Target, a peptidoglycan hydrolase from Gammaproteobacteria (possibly one domain of it): MAGVDWRWPTAGAVARAFDASAARRGIGIRGQAGQTVVAAADGEVVYSGTALIGYGELIIIKHSATMLSAYGHNRRRLVAEGARVRAGQPIGEMGLDETDQAVLHFEIRRNGEPENPLEFLPPRD

Starting antibody Fv: VH: EVQLVESGGGLVQPGGSLRLSCATSGYTISLRSMHWVRQAPGKGLEWVASIFKLLNIENYNQRFKGRFTISLDKSKRTAYLQMNSLRAEDTAVYYCASTDHEVIKYWGQGTLVTVSS VL: DIQMTQSPSSLSASVGDRVTITCRASQSVIISGKNFLHWYQQKPGKAPKVLISYASSLQSGVPSRFSGSGSGTDFTLTISSLQPEDFATYYCQHGDLNLSTFGQGTKVEIK

Predicted complex (target, then binder):
């Protein structure tokens, strides 16, 4: 959408759905601790750090003038701020959320506003 | 160099409203969040609110019960604090501040808000 | 909410003295192996200035007589040889990009 070719950032089922009315600003994708997390689209890493409560180890990638993606609850970040990445490139390893579940928190943002990632990500089986 | 300049302070009656502004210069996209911190006369520092620029995530000190709203106009490089239903205890110097990476480092000189009849 | 408690509230000391200020957090301030605890100096009529970040990292331009130590919940700011220009109020602060909490401050007066 908007010239960005999205792919899934990690394997696994969607365990938590987007719901703006319930303050769920993205989706949770269940996997295993240490599981590879990849860039969902080409872009530049604009944040790689730990300083946002509720997101854990966090990577944010800018894909266009309007589009960002965010990758929360990594146990390890493989990319630093300023890095250019391609879709499918490893950027992190899945960690645990605040309830000790192996779940990637994934957001897509348009002009800073959260959107439902399922409207952008390709269909799954 | 990063500079922050607060404005919009002054005398206001209880129950009134005031919008503070924080103009920034030397500011780059890598500076990540803006904060408002206040200091009542003779008292310590009290955090008021923050905004994380990349995701527009706002957080507030719960003591203000939703009376204050932080916002950011990226095109004007200006942060705002909208203060409503002001009370005498809101009398303070209000600082805007921004981070270097994850640490609050850059501060304005403050703007005085006086709430009295 | 994490609460930050400083001790003492104030102190008086002579030039050359070693000064110690403590800060206790109500719960651990460690996030991903880093102590999100910072120390600030504020002189009358001026905005605060960060002295030490992440418990022990001295900011550029800050004299080496300032040092920080501690981890988790208990932290100390030390001034090894107090100078007249160190008359100020000192704050510990826990915070990240999103949230911030300051200690109540410690006023240091030179005898």

The site combines strand residues V46, Y47, G49, E57, I60, L68, E107 and R109 with loop residues R25, T50 to I53, Y55, E81 and N111 to E113. At the start, CDR-H2 covers V46, L52, Y55 and I60, CDR-H1 and CDR-H3 meet Y47, and the VL loops lie along T50 to I53. Numbering is sequential along each chain. Binder residues are marked VH or VL, and unmarked residues belong to the target. All structures and binding effects here are computed, and none has been tested by experiment.

The first step changes I to L at position 57 of VH, and the result is expected to be a stronger binder. VH I57, in CDR-H2, touches only Y55, whereas the leucine also reaches R25 and L52. The two side chains are equal in size, so branching farther from the backbone probably lets leucine fit this surface better. This design becomes the current lead.

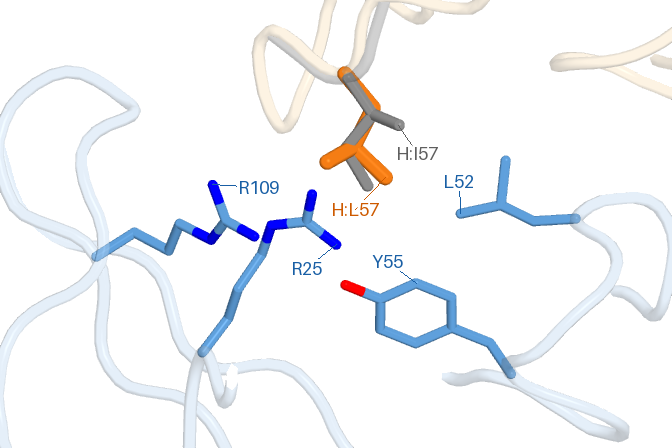
VH I to L at position 57 beside R25, L52, Y55 and R109, with the old side chain gray, the new one orange and target residues blue. Only one of the repeated predictions is pictured each time, with dashes for its possible hydrogen bonds; the description keeps to bonds found in a majority of the models.

The next step combines L to N at position 55 of VH with F to Y at position 36 of VL. A much weaker binder is expected. In the current lead, VH L55 lies against Y55, I60 and R109 and makes a backbone hydrogen bond with R109, while VL F36 in CDR-L1 touches A51. The variant cannot be placed reliably on the target, so its contacts are unknown. Both edits add polarity at nonpolar contacts, and either could be responsible. Neither is kept.

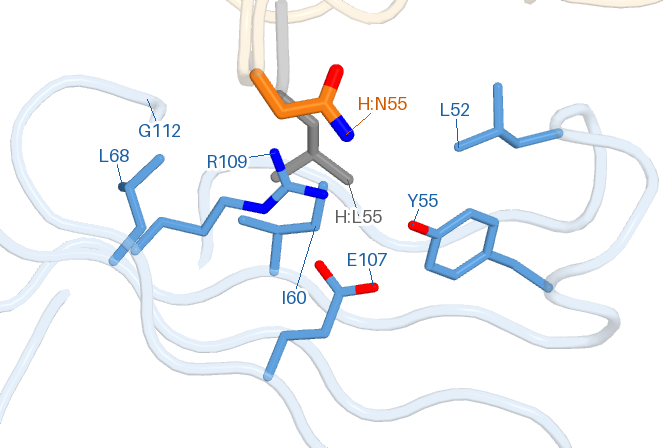
VH L to N at position 55, with the variant laid onto the earlier pose near Y55, I60, L68 and R109.

Changing L to K at position 57 of VH and D to N at position 96 of VL gives what is expected to be a weaker binder. VH K57 only grazes Y55 and leaves R25 and L52, perhaps because its positive charge is unwelcome near R25 and R109. In CDR-L3, VL N96 still meets A51 and I53 but lacks the aspartate's hydrogen bond to the I53 backbone, which VL N98 picks up. The lost VH contacts are the likelier cause, though the edits are not separated. The current lead stands.

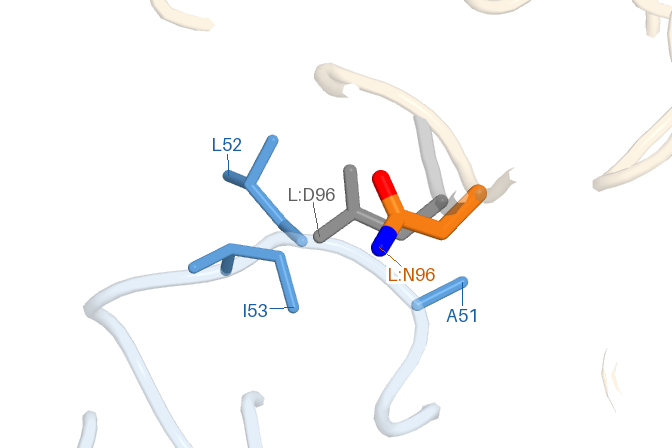
VL D to N at position 96, near A51, L52 and I53.

With R to Y at position 32 of VH, the design is expected to bind more strongly. The arginine in CDR-H1 rests against Y47 and forms a salt bridge with E81. Tyrosine keeps the Y47 contact and hydrogen bonds to both E81 and the V46 backbone. Elsewhere, VH L54 reaches L68, and VH N56 and VH H101 gain hydrogen bonds to E113 and E81, respectively. A rigid ring with a polar tip seems to serve this spot better than a flexible charge. The edit joins VH L57 in the current lead.

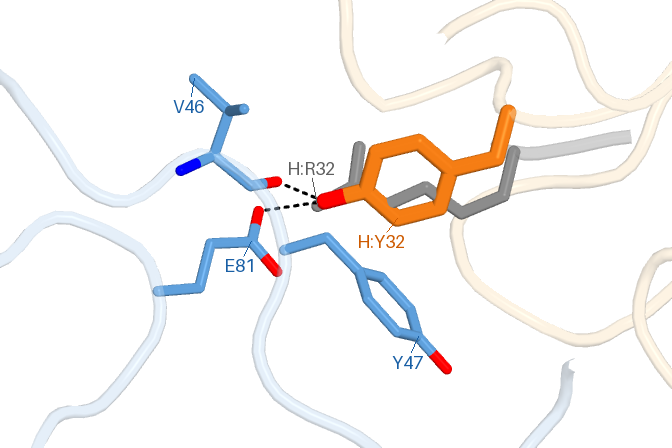
VH R to Y at position 32, near V46, Y47 and E81.

Next come I to T at position 29 of VH and S to T at position 32 of VL, and expected binding is about the same. VH T29 gives up the isoleucine's contact with V46. VL T32 preserves the serine's T50 contact and its hydrogen bond to E57, and lies more closely against E57. The hydrogen bond to the I53 backbone again passes from VL D96 to VL N98. The effects may be small or may cancel, and the edits are not carried forward.

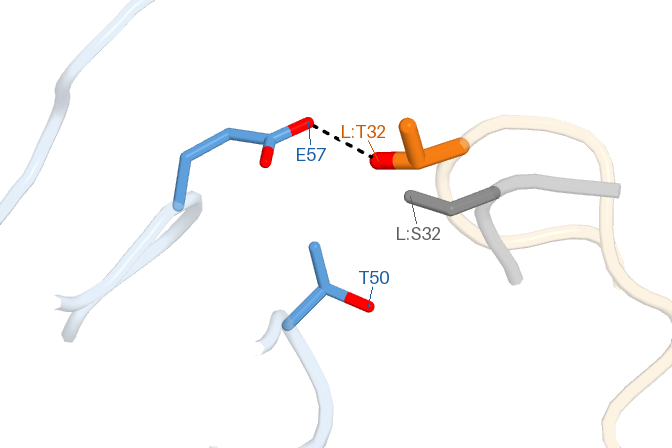
VL S to T at position 32, near T50 and E57.

After F to L at position 52 of VH, the design is expected to be a weaker binder. The phenylalanine spans the target's L52 and I60, but the leucine reaches only L52. VH L55 and VH L57 both lose Y55, and new contacts elsewhere with Y47, T50 and I53 apparently do not compensate. The ring probably both fills space and helps seat CDR-H2, and it stays in the current lead.

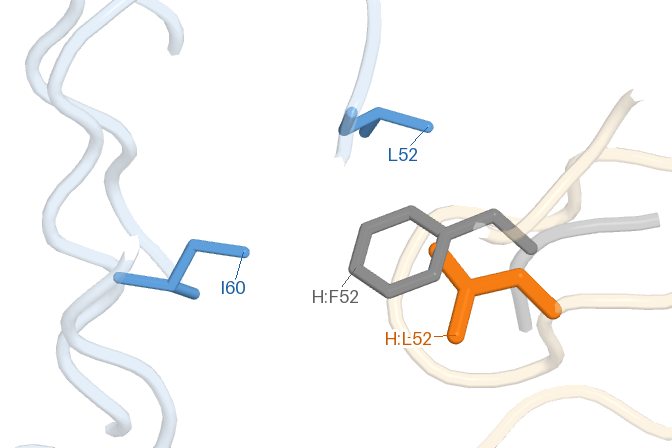
VH F to L at position 52, near the target's L52 and I60.

The following step pairs Y to S at position 32 of VH with L to F at position 97 of VL. The variant is expected to be a far weaker binder. VH S32 has no lasting contact with the target, so the links from this position to V46, Y47 and E81 disappear, and VH N56 loses G112 and E113. VL F97 keeps Y47 and A51 and adds L52, but lacks the leucine's backbone-to-backbone hydrogen bond with A51. Both losses are plausible causes, and both edits are dropped.

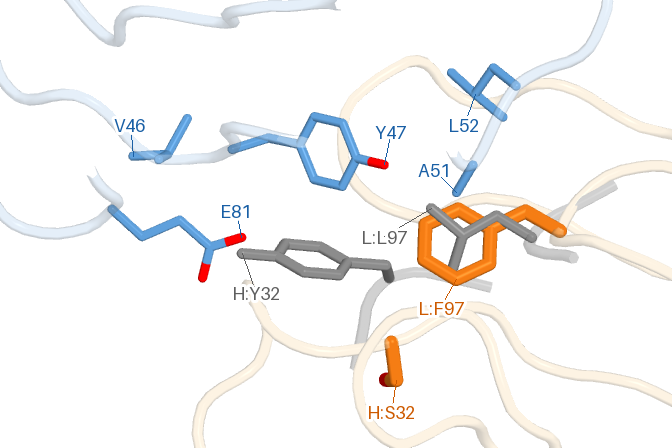
VL L to F at position 97 and VH Y to S at position 32, near V46, Y47, A51, L52 and E81.

L to D at position 54 of VH is expected to make a much weaker binder. The leucine sits among V46, I60 and L68, and the aspartate retains only L68. The hydrogen bond from VH Y32 to the V46 backbone also goes. A carboxylate on this hydrophobic patch likely sheds water without finding a polar partner. The current lead is unchanged.

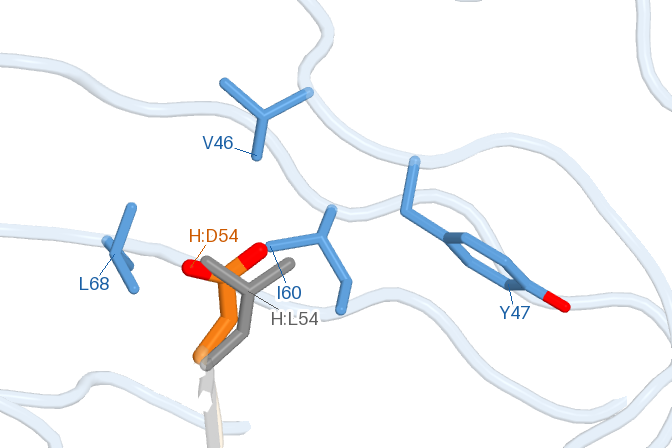
VH L to D at position 54, near V46, Y47, I60 and L68.

With L to M at position 99 of VL, no real change in binding is expected. Either side chain touches I53 from CDR-L3, which suggests that this contact tolerates some variation in nonpolar shape. The leucine is retained.

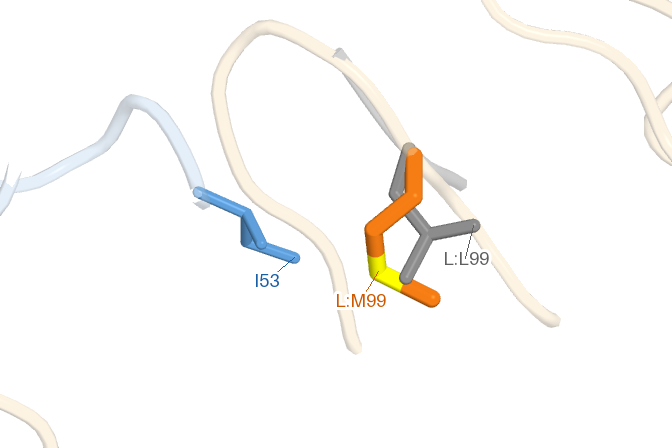
VL L to M at position 99, next to I53.

Two VH edits follow, L to Y at position 55 and L to D at position 57, and the outcome is expected to be a much weaker binder. VH Y55 meets I60, L68 and R109 but loses the target's Y55 and the backbone hydrogen bond with R109. VH D57 exchanges the leucine's nonpolar contacts for salt bridges with R25 and R109. Meanwhile VH L54 comes away from I60 and L68, possibly displaced by the larger ring. The new charge pairs do not rescue the combination, though neither edit can be blamed alone. Both are discarded.

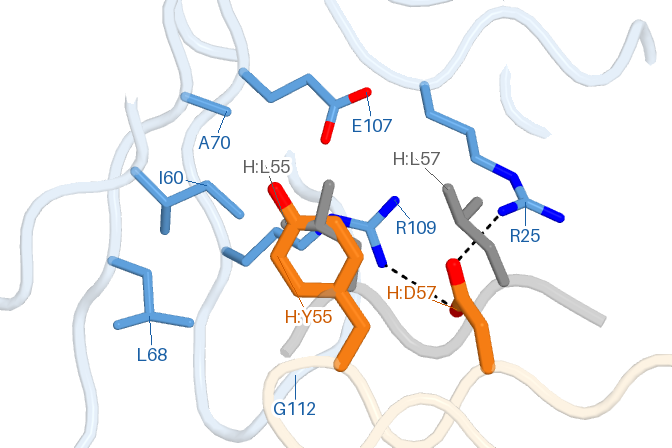
VH L to Y at position 55 and L to D at position 57, near R25, I60, L68 and R109.

A weaker binder is expected from L to Y at position 57 of VH. The tyrosine still meets R25 and L52 but misses Y55, and VL D96 loses its hydrogen bond to the I53 backbone. Of the side chains tried here, only leucine touches R25, L52 and Y55 together, so fit seems to matter more than bulk. It remains in the current lead.

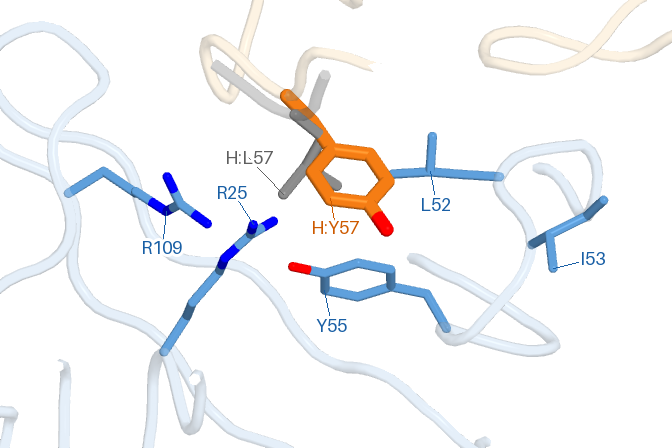
VH L to Y at position 57, near R25, L52, Y55 and R109.

When the edit is L to I at position 55 of VH, the design is expected to bind far more weakly. Isoleucine keeps Y55, R109 and the backbone hydrogen bond, but no longer reaches I60. Its neighbors loosen as well: VH L54 leaves L68, VH N56 leaves G112 and VH L57 leaves R25. Branching next to the backbone may shift the whole loop, which would explain so large an effect from an isomer. The edit is not kept.

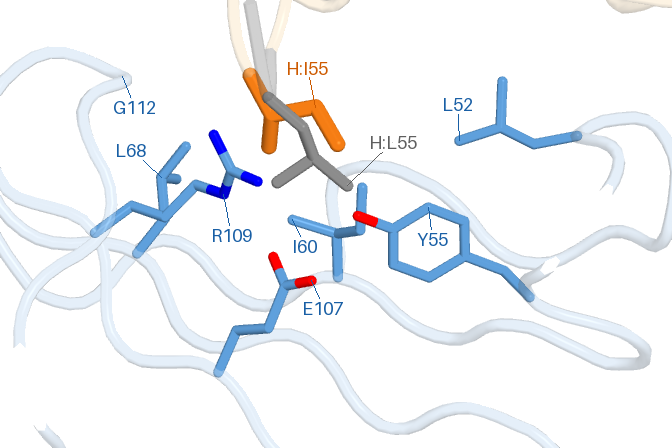
VH L to I at position 55, near Y55, I60, L68 and R109.

The same exchange next door, L to I at position 54 of VH, is expected to give a weaker binder. VH I54 holds V46 and I60 but falls short of L68. VH Y32 loses its hydrogen bond to the V46 backbone, and VH N56 loses G112 and E113. The penalty is smaller than with aspartate, suggesting that nonpolar character counts here and that leucine's shape adds to it. The current lead stands.

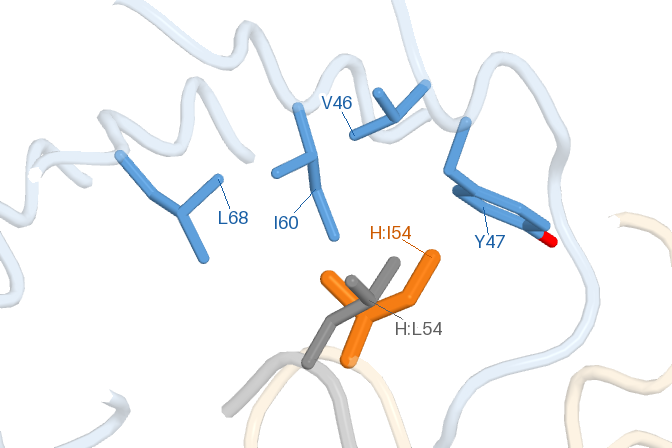
VH L to I at position 54, near V46, Y47, I60 and L68.

In VL, D to L at position 96 and S to T at position 100 together yield a design expected to be a stronger binder. VL L96 meets A51 and I53, as the aspartate does, but cannot make its hydrogen bond to the I53 backbone. VL N98 supplies that bond and also settles against I53, while VL S32 loses T50. Neither VL S100 nor VL T100 holds a contact with the target. Replacing a charge beside nonpolar residues is a plausible source of the gain, although an indirect effect of the threonine cannot be excluded. Both edits enter the current lead.

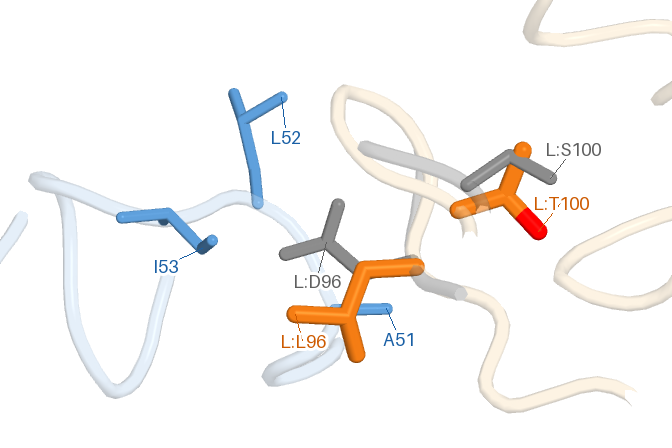
VL D to L at position 96 and S to T at position 100, with A51, L52 and I53.

This design is the best overall, carrying VH Y32, VH L57, VL L96 and VL T100. It is expected to be a much stronger binder than the start, and its interface is modeled with confidence.

Final sequence: VH: EVQLVESGGGLVQPGGSLRLSCATSGYTISLYSMHWVRQAPGKGLEWVASIFKLLNLENYNQRFKGRFTISLDKSKRTAYLQMNSLRAEDTAVYYCASTDHEVIKYWGQGTLVTVSS VL: DIQMTQSPSSLSASVGDRVTITCRASQSVIISGKNFLHWYQQKPGKAPKVLISYASSLQSGVPSRFSGSGSGTDFTLTISSLQPEDFATYYCQHGLLNLTTFGQGTKVEIK

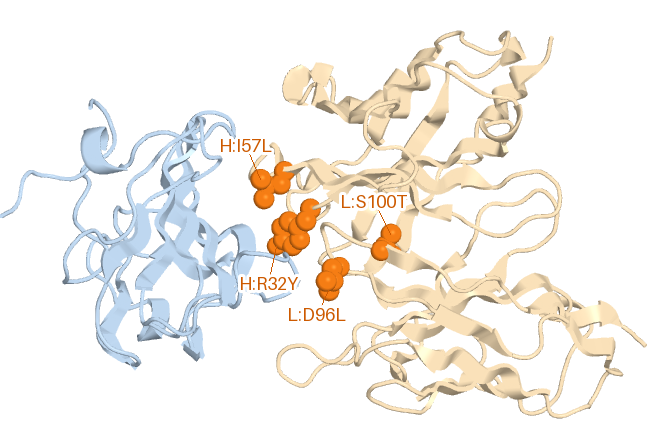
The whole final complex, with the target pale blue, the binder pale orange and the side chains that differ from the start as orange spheres.

For this target, the predictions favor a closely fitted, hydrophobic CDR-H2. That means an aromatic ring at VH 52 spanning L52 and I60, and leucines at VH 54 by V46 and I60, at VH 55 by Y55, I60 and R109, and at VH 57 by R25, L52 and Y55. At VH 32 they favor tyrosine, which lies against Y47 while hydrogen bonding to E81 and the V46 backbone. Along A51 to I53, the preferred CDR-L3 has leucine at VL 96, tested only with VL T100, and keeps backbone hydrogen bonds to the target through VL L97 and VL N98. VL 99 accepts leucine or methionine. The predictions argue against isoleucine in place of the CDR-H2 leucines, a smaller side chain at VH 52, tyrosine at VH 57 and a charge at VH 54. Paired edits also suggest avoiding polar or bulky replacements at VH 55, charges at VH 57 and a short side chain at VH 32.